# Minibinder mutations against a Streptomyces restriction endonuclease

The target is a restriction endonuclease from Streptomyces, or possibly one domain of it.

Target sequence: MWDCAECIRRYEAMKHVQAVIAGLTAEDPGVDWDVTDSIVATQINLSRHIADAHREALPDWDDTCGTCADHRTTLERTGRRTPDLLPGAVMAAEEHRARHLFAPPRVVGLL

Starting binder: NRRSELIAELKYLIRAAGSDNKQLAAWAISLLEEAEEEDDEDLLNFMLRFLREEYGFSFRRIMRRFGLA

Predicted starting complex, target first:
């Protein structure tokens, strides 16, 4: 993972967008959330790559993360009620778990 | 009812996003439908957080528009 060129590229893109938005927010605190959607997109791009290419590096569930608990619940629910949709539920859970590798504080409302 | 309108809007936005990840989109739409059918507020709240993280939907802006705390 540390020596993966695609991980580095996507991580650097994410940090670049974060820095740009931080600068804009400092100059104009009224910056619309629509500008910050680019931050979310870069995080999604990195988490999808990690989940696709580095599944073995995904951290275990974090007991202090309510979203981890929610994913565990919906995996059980989906497996019971709509098992044909389980691949989508697994992808969602894996992408969330990947975020713990590069976004230890949740990004909710702190951008 | 405003909850049903919100869920319909969310399903529309997921479909309109044109995601290459069709399995993820199908799962998300199914859970929104289940939350509506069972009147499951906790599941709906989870889906709102998930959609913000996956599709960039503004959680606070959507909640304000539809009067959901």
């Amino acid at each position: 993972m540390w020596d993966c060129a695609e991980c580095i590229r996507r991580y650097e893109a994410m940090k670049h967008v974060q820095a740009v938005i931080a600068g804009l927010t400092a100059e104009d605190p009224g910056v619309d959330w629509d500008v910050t959607d680019s931050i979310v997109a870069t995080q999604i791009n990195l988490s999808r790559h990690i989940a696709d290419a580095h599944r073995e590096a995904l951290p275990d569930w974090d007991d202090t993360c309510g979203t981890c608990a929610d994913h565990r619940t919906t995996l059980e629910r989906t497996g019971r009620r709509t098992p044909d949709l389980l691949p989508g539920a697994v992808m969602a859970a894996e992408e969330h778990r990947a975020r713990h590798l590069f976004a230890p504080p949740r990004v909710v409302g702190l951008l | 009812n405003r909850r049903s309108e919100l869920i319909a809007e969310l399903k529309y936005l997921i479909r309109a996003a044109g995601s290459d990840n069709k399995q993820l989109a199908a799962w998300a739409i199914s859970l929104l439908e289940e939350a509506e059918e069972e009147d499951d507020e906790d599941l709906l709240n989870f889906m709102l957080r998930f959609l913000r993280e996956e599709y960039g939907f503004s959680f606070r802006r959507i909640m304000r528009r539809f009067g959901l705390a």

All structures and effects described here are computational predictions, with no binding measurements behind them.

## The binder's second and third helices

The first mutant carries tyrosine in place of Ser30 and leucine in place of Phe46, and its predicted affinity declines from that of the starting design. Ser30, in the second helix, only grazes the target, whereas Phe46, in the third, rests against the target's Asp70, His71 and Thr74. The mutant cannot be placed reliably on the target, so its contacts are unknown and neither mutation can be singled out.

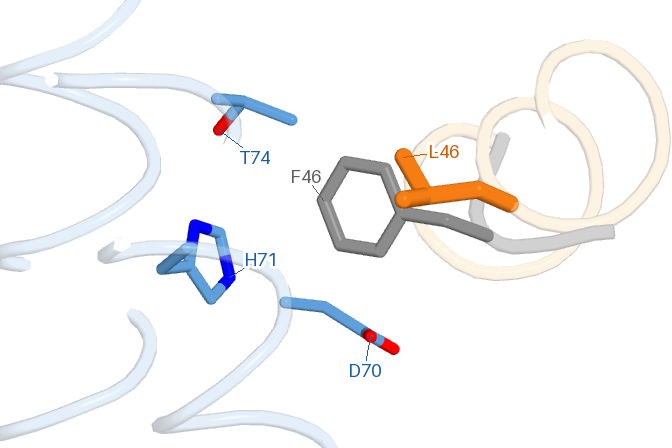
Leucine in place of Phe46 near the target's Asp70, His71 and Thr74, with the old side chain gray, the new one orange and target residues blue. The close-ups each come from a single predicted structure, whose polar contacts are dashed; only those that persist from model to model count as bonds in the text.

Proline in place of Leu43, compared with the starting design, produces about equivalent predicted binding. The leucine, early in the third helix, has little contact with the target, while proline leans against the target's Arg77. Elsewhere, the binder's Gln23 reaches the target's Met91, and its Glu54 loses a salt bridge to Arg48. The mutation is not kept.

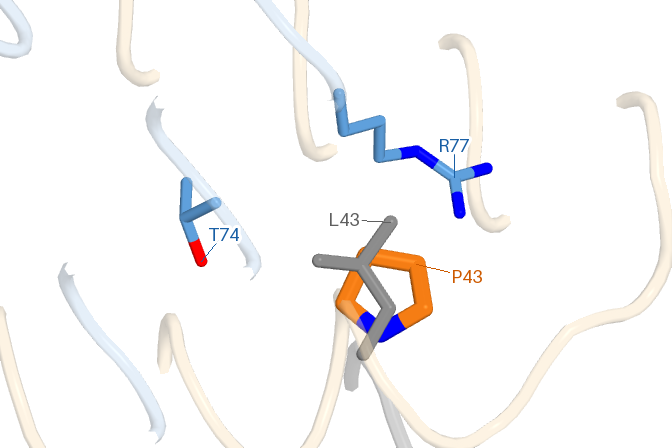
Proline in place of Leu43, with the target's Thr74 and Arg77.

With lysine in place of Leu24, the complex shows improved predicted binding. From the second helix, leucine contacts the target's Ala92. Lysine preserves that contact, extends along Met91 and Glu95, and forms a salt bridge with Glu95. Its long, positively tipped side chain probably gains enough to outweigh the like charge of the target's nearby Arg48. This mutant becomes the best design so far.

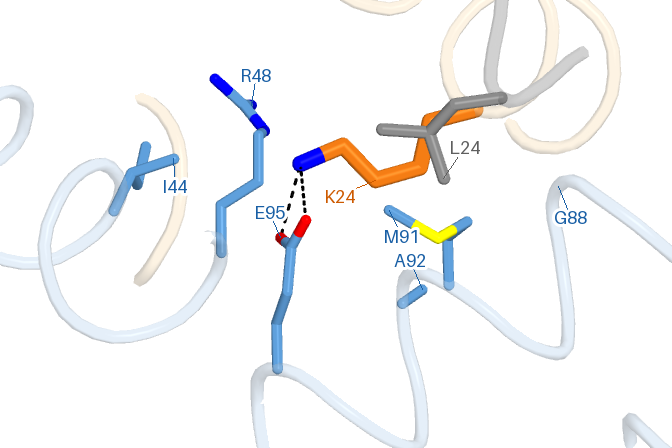
Lysine in place of Leu24, with the target's Arg48, Met91, Ala92 and Glu95.

It would seem that tyrosine in place of both Trp27 and Ser58 leaves predicted affinity lower. Trp27, in the second helix, hydrogen-bonds to the target's Thr78 and lies across Gly88, Ala89 and Ala92. Tyrosine still covers these small residues but leaves Thr78 to bond with Thr74, while the tyrosine at loop position 58 finds no lasting partner. New contacts from the binder's Arg49, Arg52 and Arg60 do not compensate. Losing the larger ring may matter, although this pair cannot establish it.

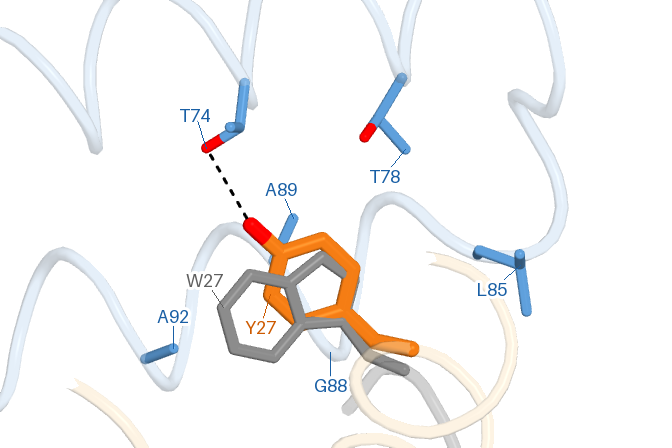
Tyrosine in place of Trp27, with the target's Thr74, Thr78, Gly88, Ala89 and Ala92.

When glutamate is introduced in place of Ala26, the modelled complex is about as tight as the best design so far. Both side chains merely brush the target's Leu85 from the second helix, and the added charge finds no partner. Alanine stays.

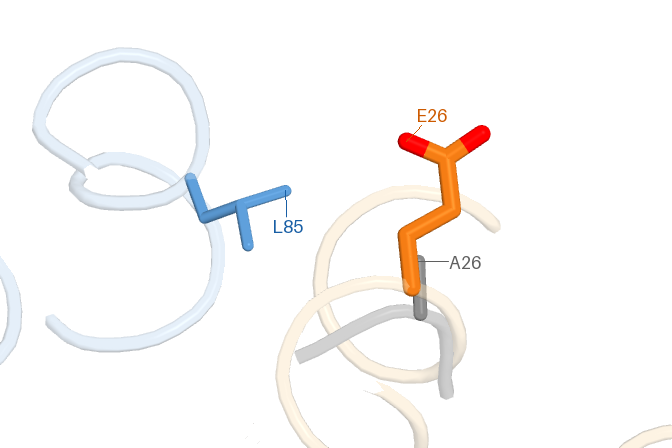
Glutamate in place of Ala26, beside the target's Leu85.

## The loops and their neighbouring helices

Histidine in place of Phe57, with threonine in place of Ser58, brings no real departure in predicted affinity. In this loop, Phe57 makes a backbone hydrogen bond to the target's Asp37. Histidine retains it, settles against Trp33 and Asp34, and hydrogen-bonds to Asp34 and the Trp33 backbone. Threonine, like serine, hardly reaches Asp37. The extra contacts bring no evident benefit, and neither mutation is kept.

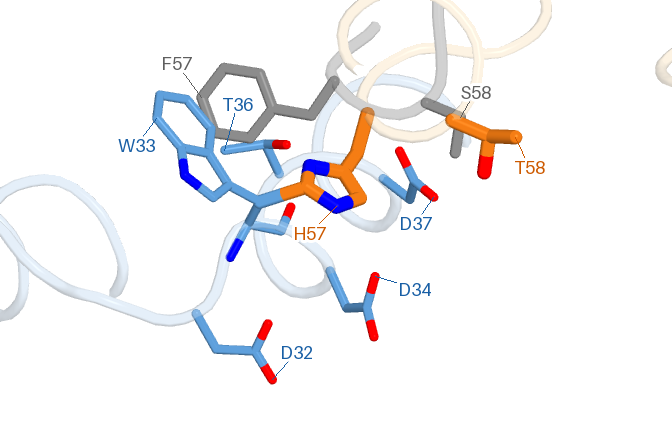
Histidine and threonine in place of Phe57 and Ser58, with the target's Trp33, Asp34 and Asp37.

Serine in place of Ala16 and leucine in place of Lys24, compared with the best design so far, produce looser predicted binding. Position 16, in the first helix, stays clear of the target with either residue. Leucine contacts only the target's Ala92, giving up Met91 and the Glu95 salt bridge. This reverses the earlier gain and is the likelier cause, so Lys24 remains.

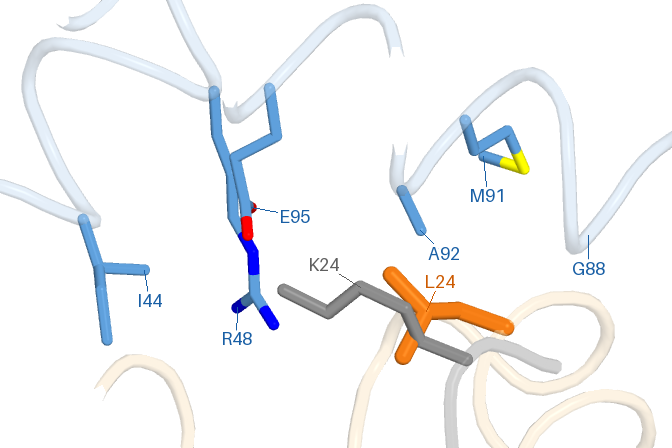
Leucine in place of Lys24, with the target's Met91, Ala92 and Glu95.

With serine in place of Gln23 and glutamate in place of Leu43, predicted binding is severely impaired. Position 23, in the second helix, remains marginal near the target's Gly88. Glu43 gains a salt bridge to the target's Arg77, and some contacts appear elsewhere, while the binder's Phe57 loses its bond to Asp37. These changes do not explain so large a decline, and both mutations are dropped.

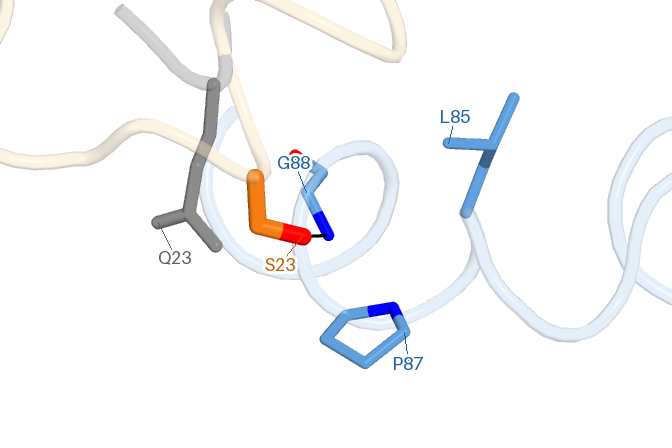
Serine in place of Gln23, near the target's Pro87 and Gly88.

Serine in place of Asn21 and tryptophan in place of Phe57 seem to leave predicted affinity about where it was. Loop position 21 only skims the target's Met91 with either residue. Trp57 exchanges the backbone bond to the target's Asp37 for contact with Asp32 and Trp33. Position 57 thus appears to tolerate different rings, and the best design so far is unchanged.

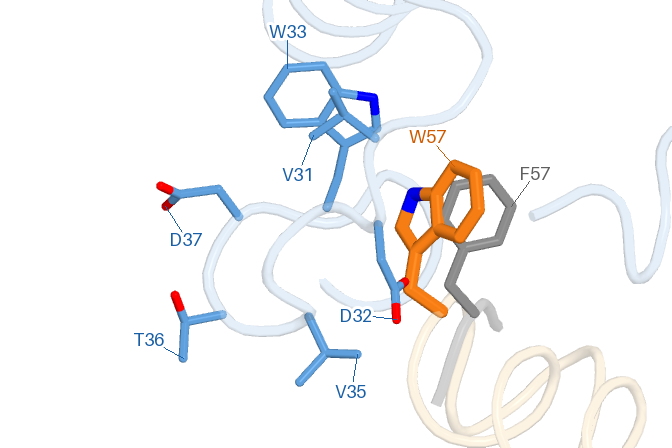
Tryptophan in place of Phe57, with the target's Asp32, Trp33 and Asp37.

## The charged surfaces and the end of the third helix

When lysine is introduced in place of Glu54, the predicted complex is weaker. Glu54, in the third helix, lies close to the like charge of the target's Glu95. Lysine removes that repulsion but forms no salt bridge, making only slight contact with Val40 and Ile44. The binder's Gly56 gains a backbone bond to the target's Asp37, while its Lys24 loses Ala92. Reversing the charge is insufficient, perhaps because another long side chain fits poorly here.

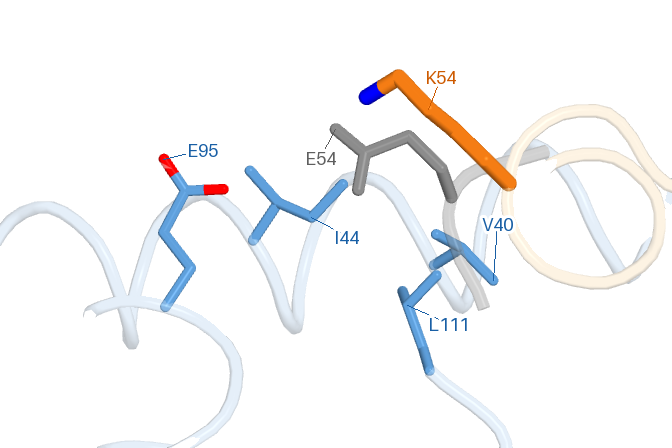
Lysine in place of Glu54, with the target's Val40, Ile44 and Glu95.

For histidine in place of Glu34 and valine in place of Arg49, predicted affinity declines from the best design so far. Glu34, in the second helix, forms salt bridges with the target's Arg77 and Arg81, and Arg49, in the third, pairs with the target's Asp70. Neither replacement sustains these interactions or engages the target closely. The lost charge pairs plausibly explain the result, though their shares cannot be separated.

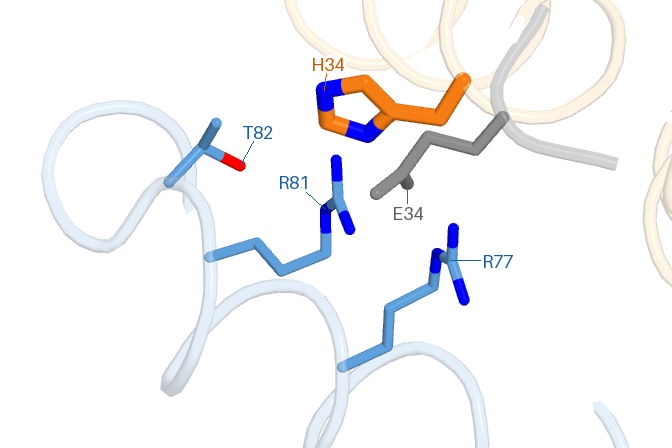
Histidine in place of Glu34, with the target's Arg77, Arg81 and Thr82.

Alanine in place of Glu54 and isoleucine in place of Phe59 produce much tighter predicted binding than the best design so far. Alanine removes the negative charge beside the target's Glu95 and makes a backbone hydrogen bond with Arg48. Position 59, in the fourth helix, has no persistent target contact before or after. The binder's Phe57 loses its bond to the target's Asp37, but Arg52 gains a salt bridge there, Glu53 bonds to His96, and Trp27 meets Leu85. Relieving repulsion with a small residue may let the helix settle, although Ile59 could contribute from within the binder. Both mutations are carried forward.

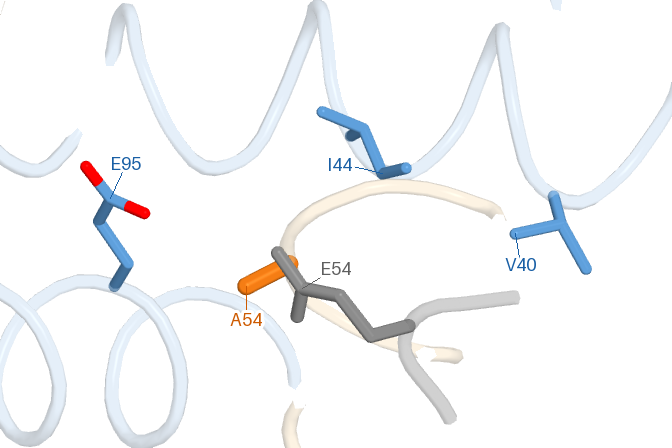
Alanine in place of Glu54, with the target's Val40, Ile44 and Glu95.

With isoleucine in place of Tyr55, the complex shows greatly impaired predicted binding. Either residue only grazes the target's Ile44 from the end of the third helix. However, the binder's Arg52 and Ser58 both lose their bonds to the target's Asp37, even as Lys24 gains contact with Gly88 and Met91. The tyrosine, which is retained, may help position this part of the binder.

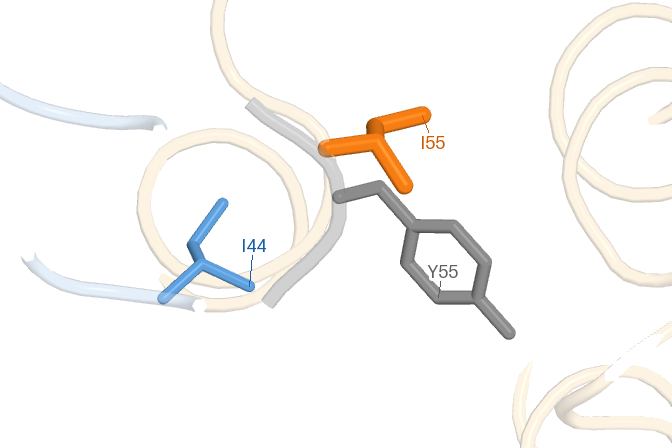
Isoleucine in place of Tyr55, beside the target's Ile44.

Arginine in place of Glu34, together with aspartate in place of Gly56, appears to leave predicted affinity far lower. Arg34 puts a positive charge against the target's Arg77 and Arg81, where glutamate makes salt bridges, and the binder's Asp40 also loses Arg77. Asp56 gains contact with the target's Ala41 but may restrict a loop that glycine leaves flexible. Repulsion is a likely contributor, though the mutations are not tested apart.

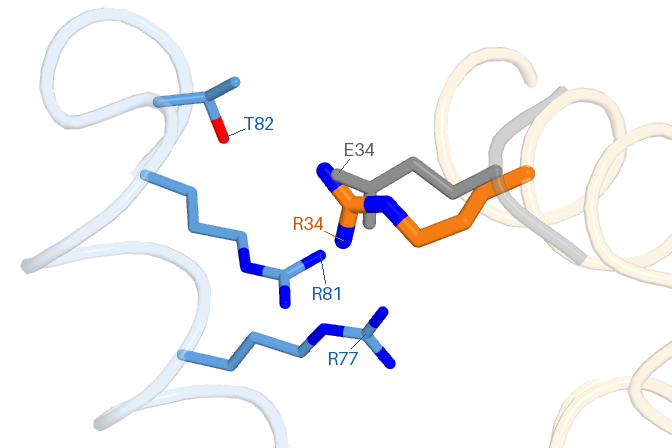
Arginine in place of Glu34, with the target's Arg77, Arg81 and Thr82.

## The third helix and the aromatic contacts

When threonine is introduced in place of Glu53, the modelled complex is weaker. Glutamate hydrogen-bonds to the target's His96 and forms a salt bridge with Arg99. Threonine offers only a backbone bond to Arg99 and contact with Leu111, and the binder's Arg52 loses its bridge to Asp37. The site appears to need glutamate's reach and charge.

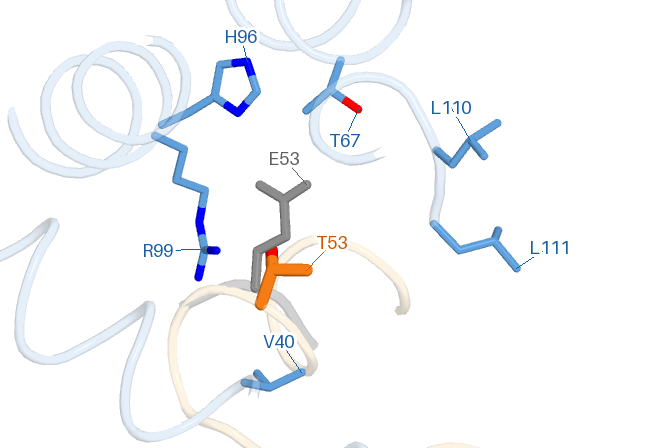
Threonine in place of Glu53, with the target's His96, Arg99 and Leu111.

Glutamine in place of Phe46 brings a decline in predicted affinity. Of the ring's contacts with the target's Asp70, His71 and Thr74, glutamine keeps only Asp70. The binder's Phe50 leaves the target's Ala92 for Thr67, Asp70 and Thr74, and its Asp40 loses Arg77. A broad ring probably fills this site best, consistent with the earlier mutant containing Leu46.

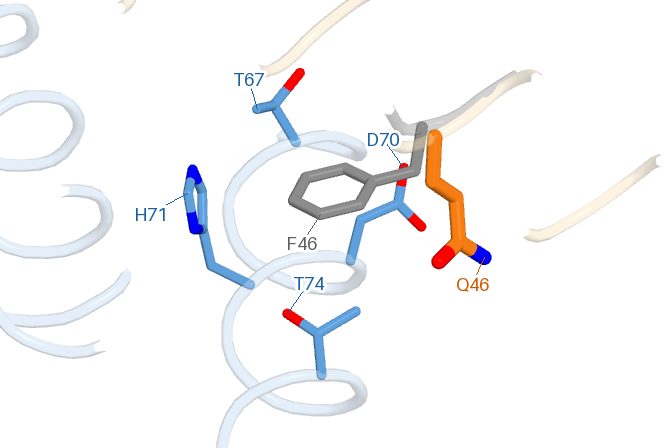
Glutamine in place of Phe46, with the target's Asp70, His71 and Thr74.

Leucine in place of Ala54, compared with the best design so far, produces looser predicted binding. It keeps the backbone bond with the target's Arg48 and reaches Ala92, but the binder's Leu31 and Phe46 lose contact with Thr74 and His71, respectively. The added bulk may displace the binder. Together with the glutamate and lysine results, this suggests that position 54 suits a small, neutral residue.

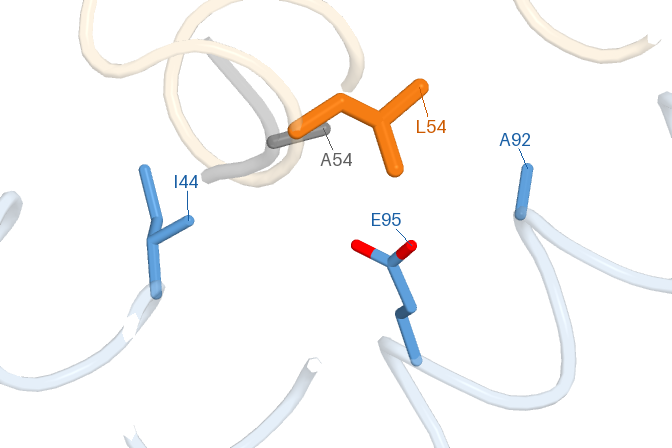
Leucine in place of Ala54, with the target's Ile44, Ala92 and Glu95.

With threonine in place of Trp27, predicted binding is impaired. Threonine hydrogen-bonds to the backbone of the target's Leu85 and still contacts Gly88 and Ala89, but loses Thr78 and Ala92. As the tyrosine mutant also suggests, tryptophan seems suited to spanning this shallow surface while bonding to Thr78.

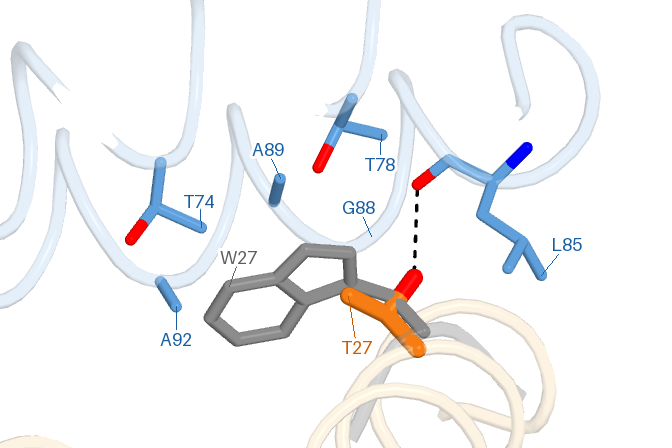
Threonine in place of Trp27, with the target's Thr78, Leu85, Gly88, Ala89 and Ala92.

## The interface as a whole

The best design overall carries Lys24, Ala54 and Ile59. Its interface is modelled with confidence, and it is predicted to bind far better than the starting design.

Final binder: NRRSELIAELKYLIRAAGSDNKQKAAWAISLLEEAEEEDDEDLLNFMLRFLREAYGFSIRRIMRRFGLA

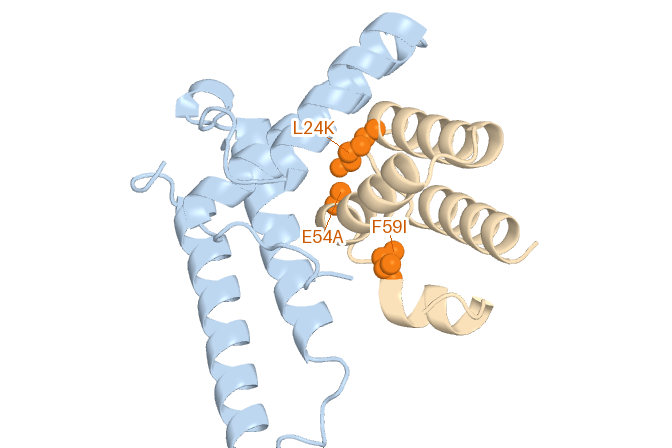
The final complex, with the target pale blue, the binder pale orange and the side chains that differ from the start as orange spheres.

The predictions favor an aromatic centre surrounded by complementary charges. The binder's Trp27 covers the target's surface from Thr78 to Ala92, and its Phe46 lies against Asp70, His71 and Thr74, supported by Leu31 and Phe50. Acidic residues at binder positions 34, 38 and 40 meet the target's Arg77 and Arg81, and glutamate at 53 meets His96 and Arg99. Basic residues at binder positions 24, 49, 52 and 61 pair with the target's Glu95, Asp70, Asp37 and Asp34, respectively. Not all of these are tested individually.

The predictions also favor a small, neutral residue at binder position 54 and tyrosine at 55, while positions 26 and 57 appear permissive. They argue against smaller side chains at 27 or 46, bulk or charge at 54, loss of the acid at 53, and positive charge facing the target's Arg77 and Arg81. An added contact is no guarantee of better predicted binding, particularly when it displaces others.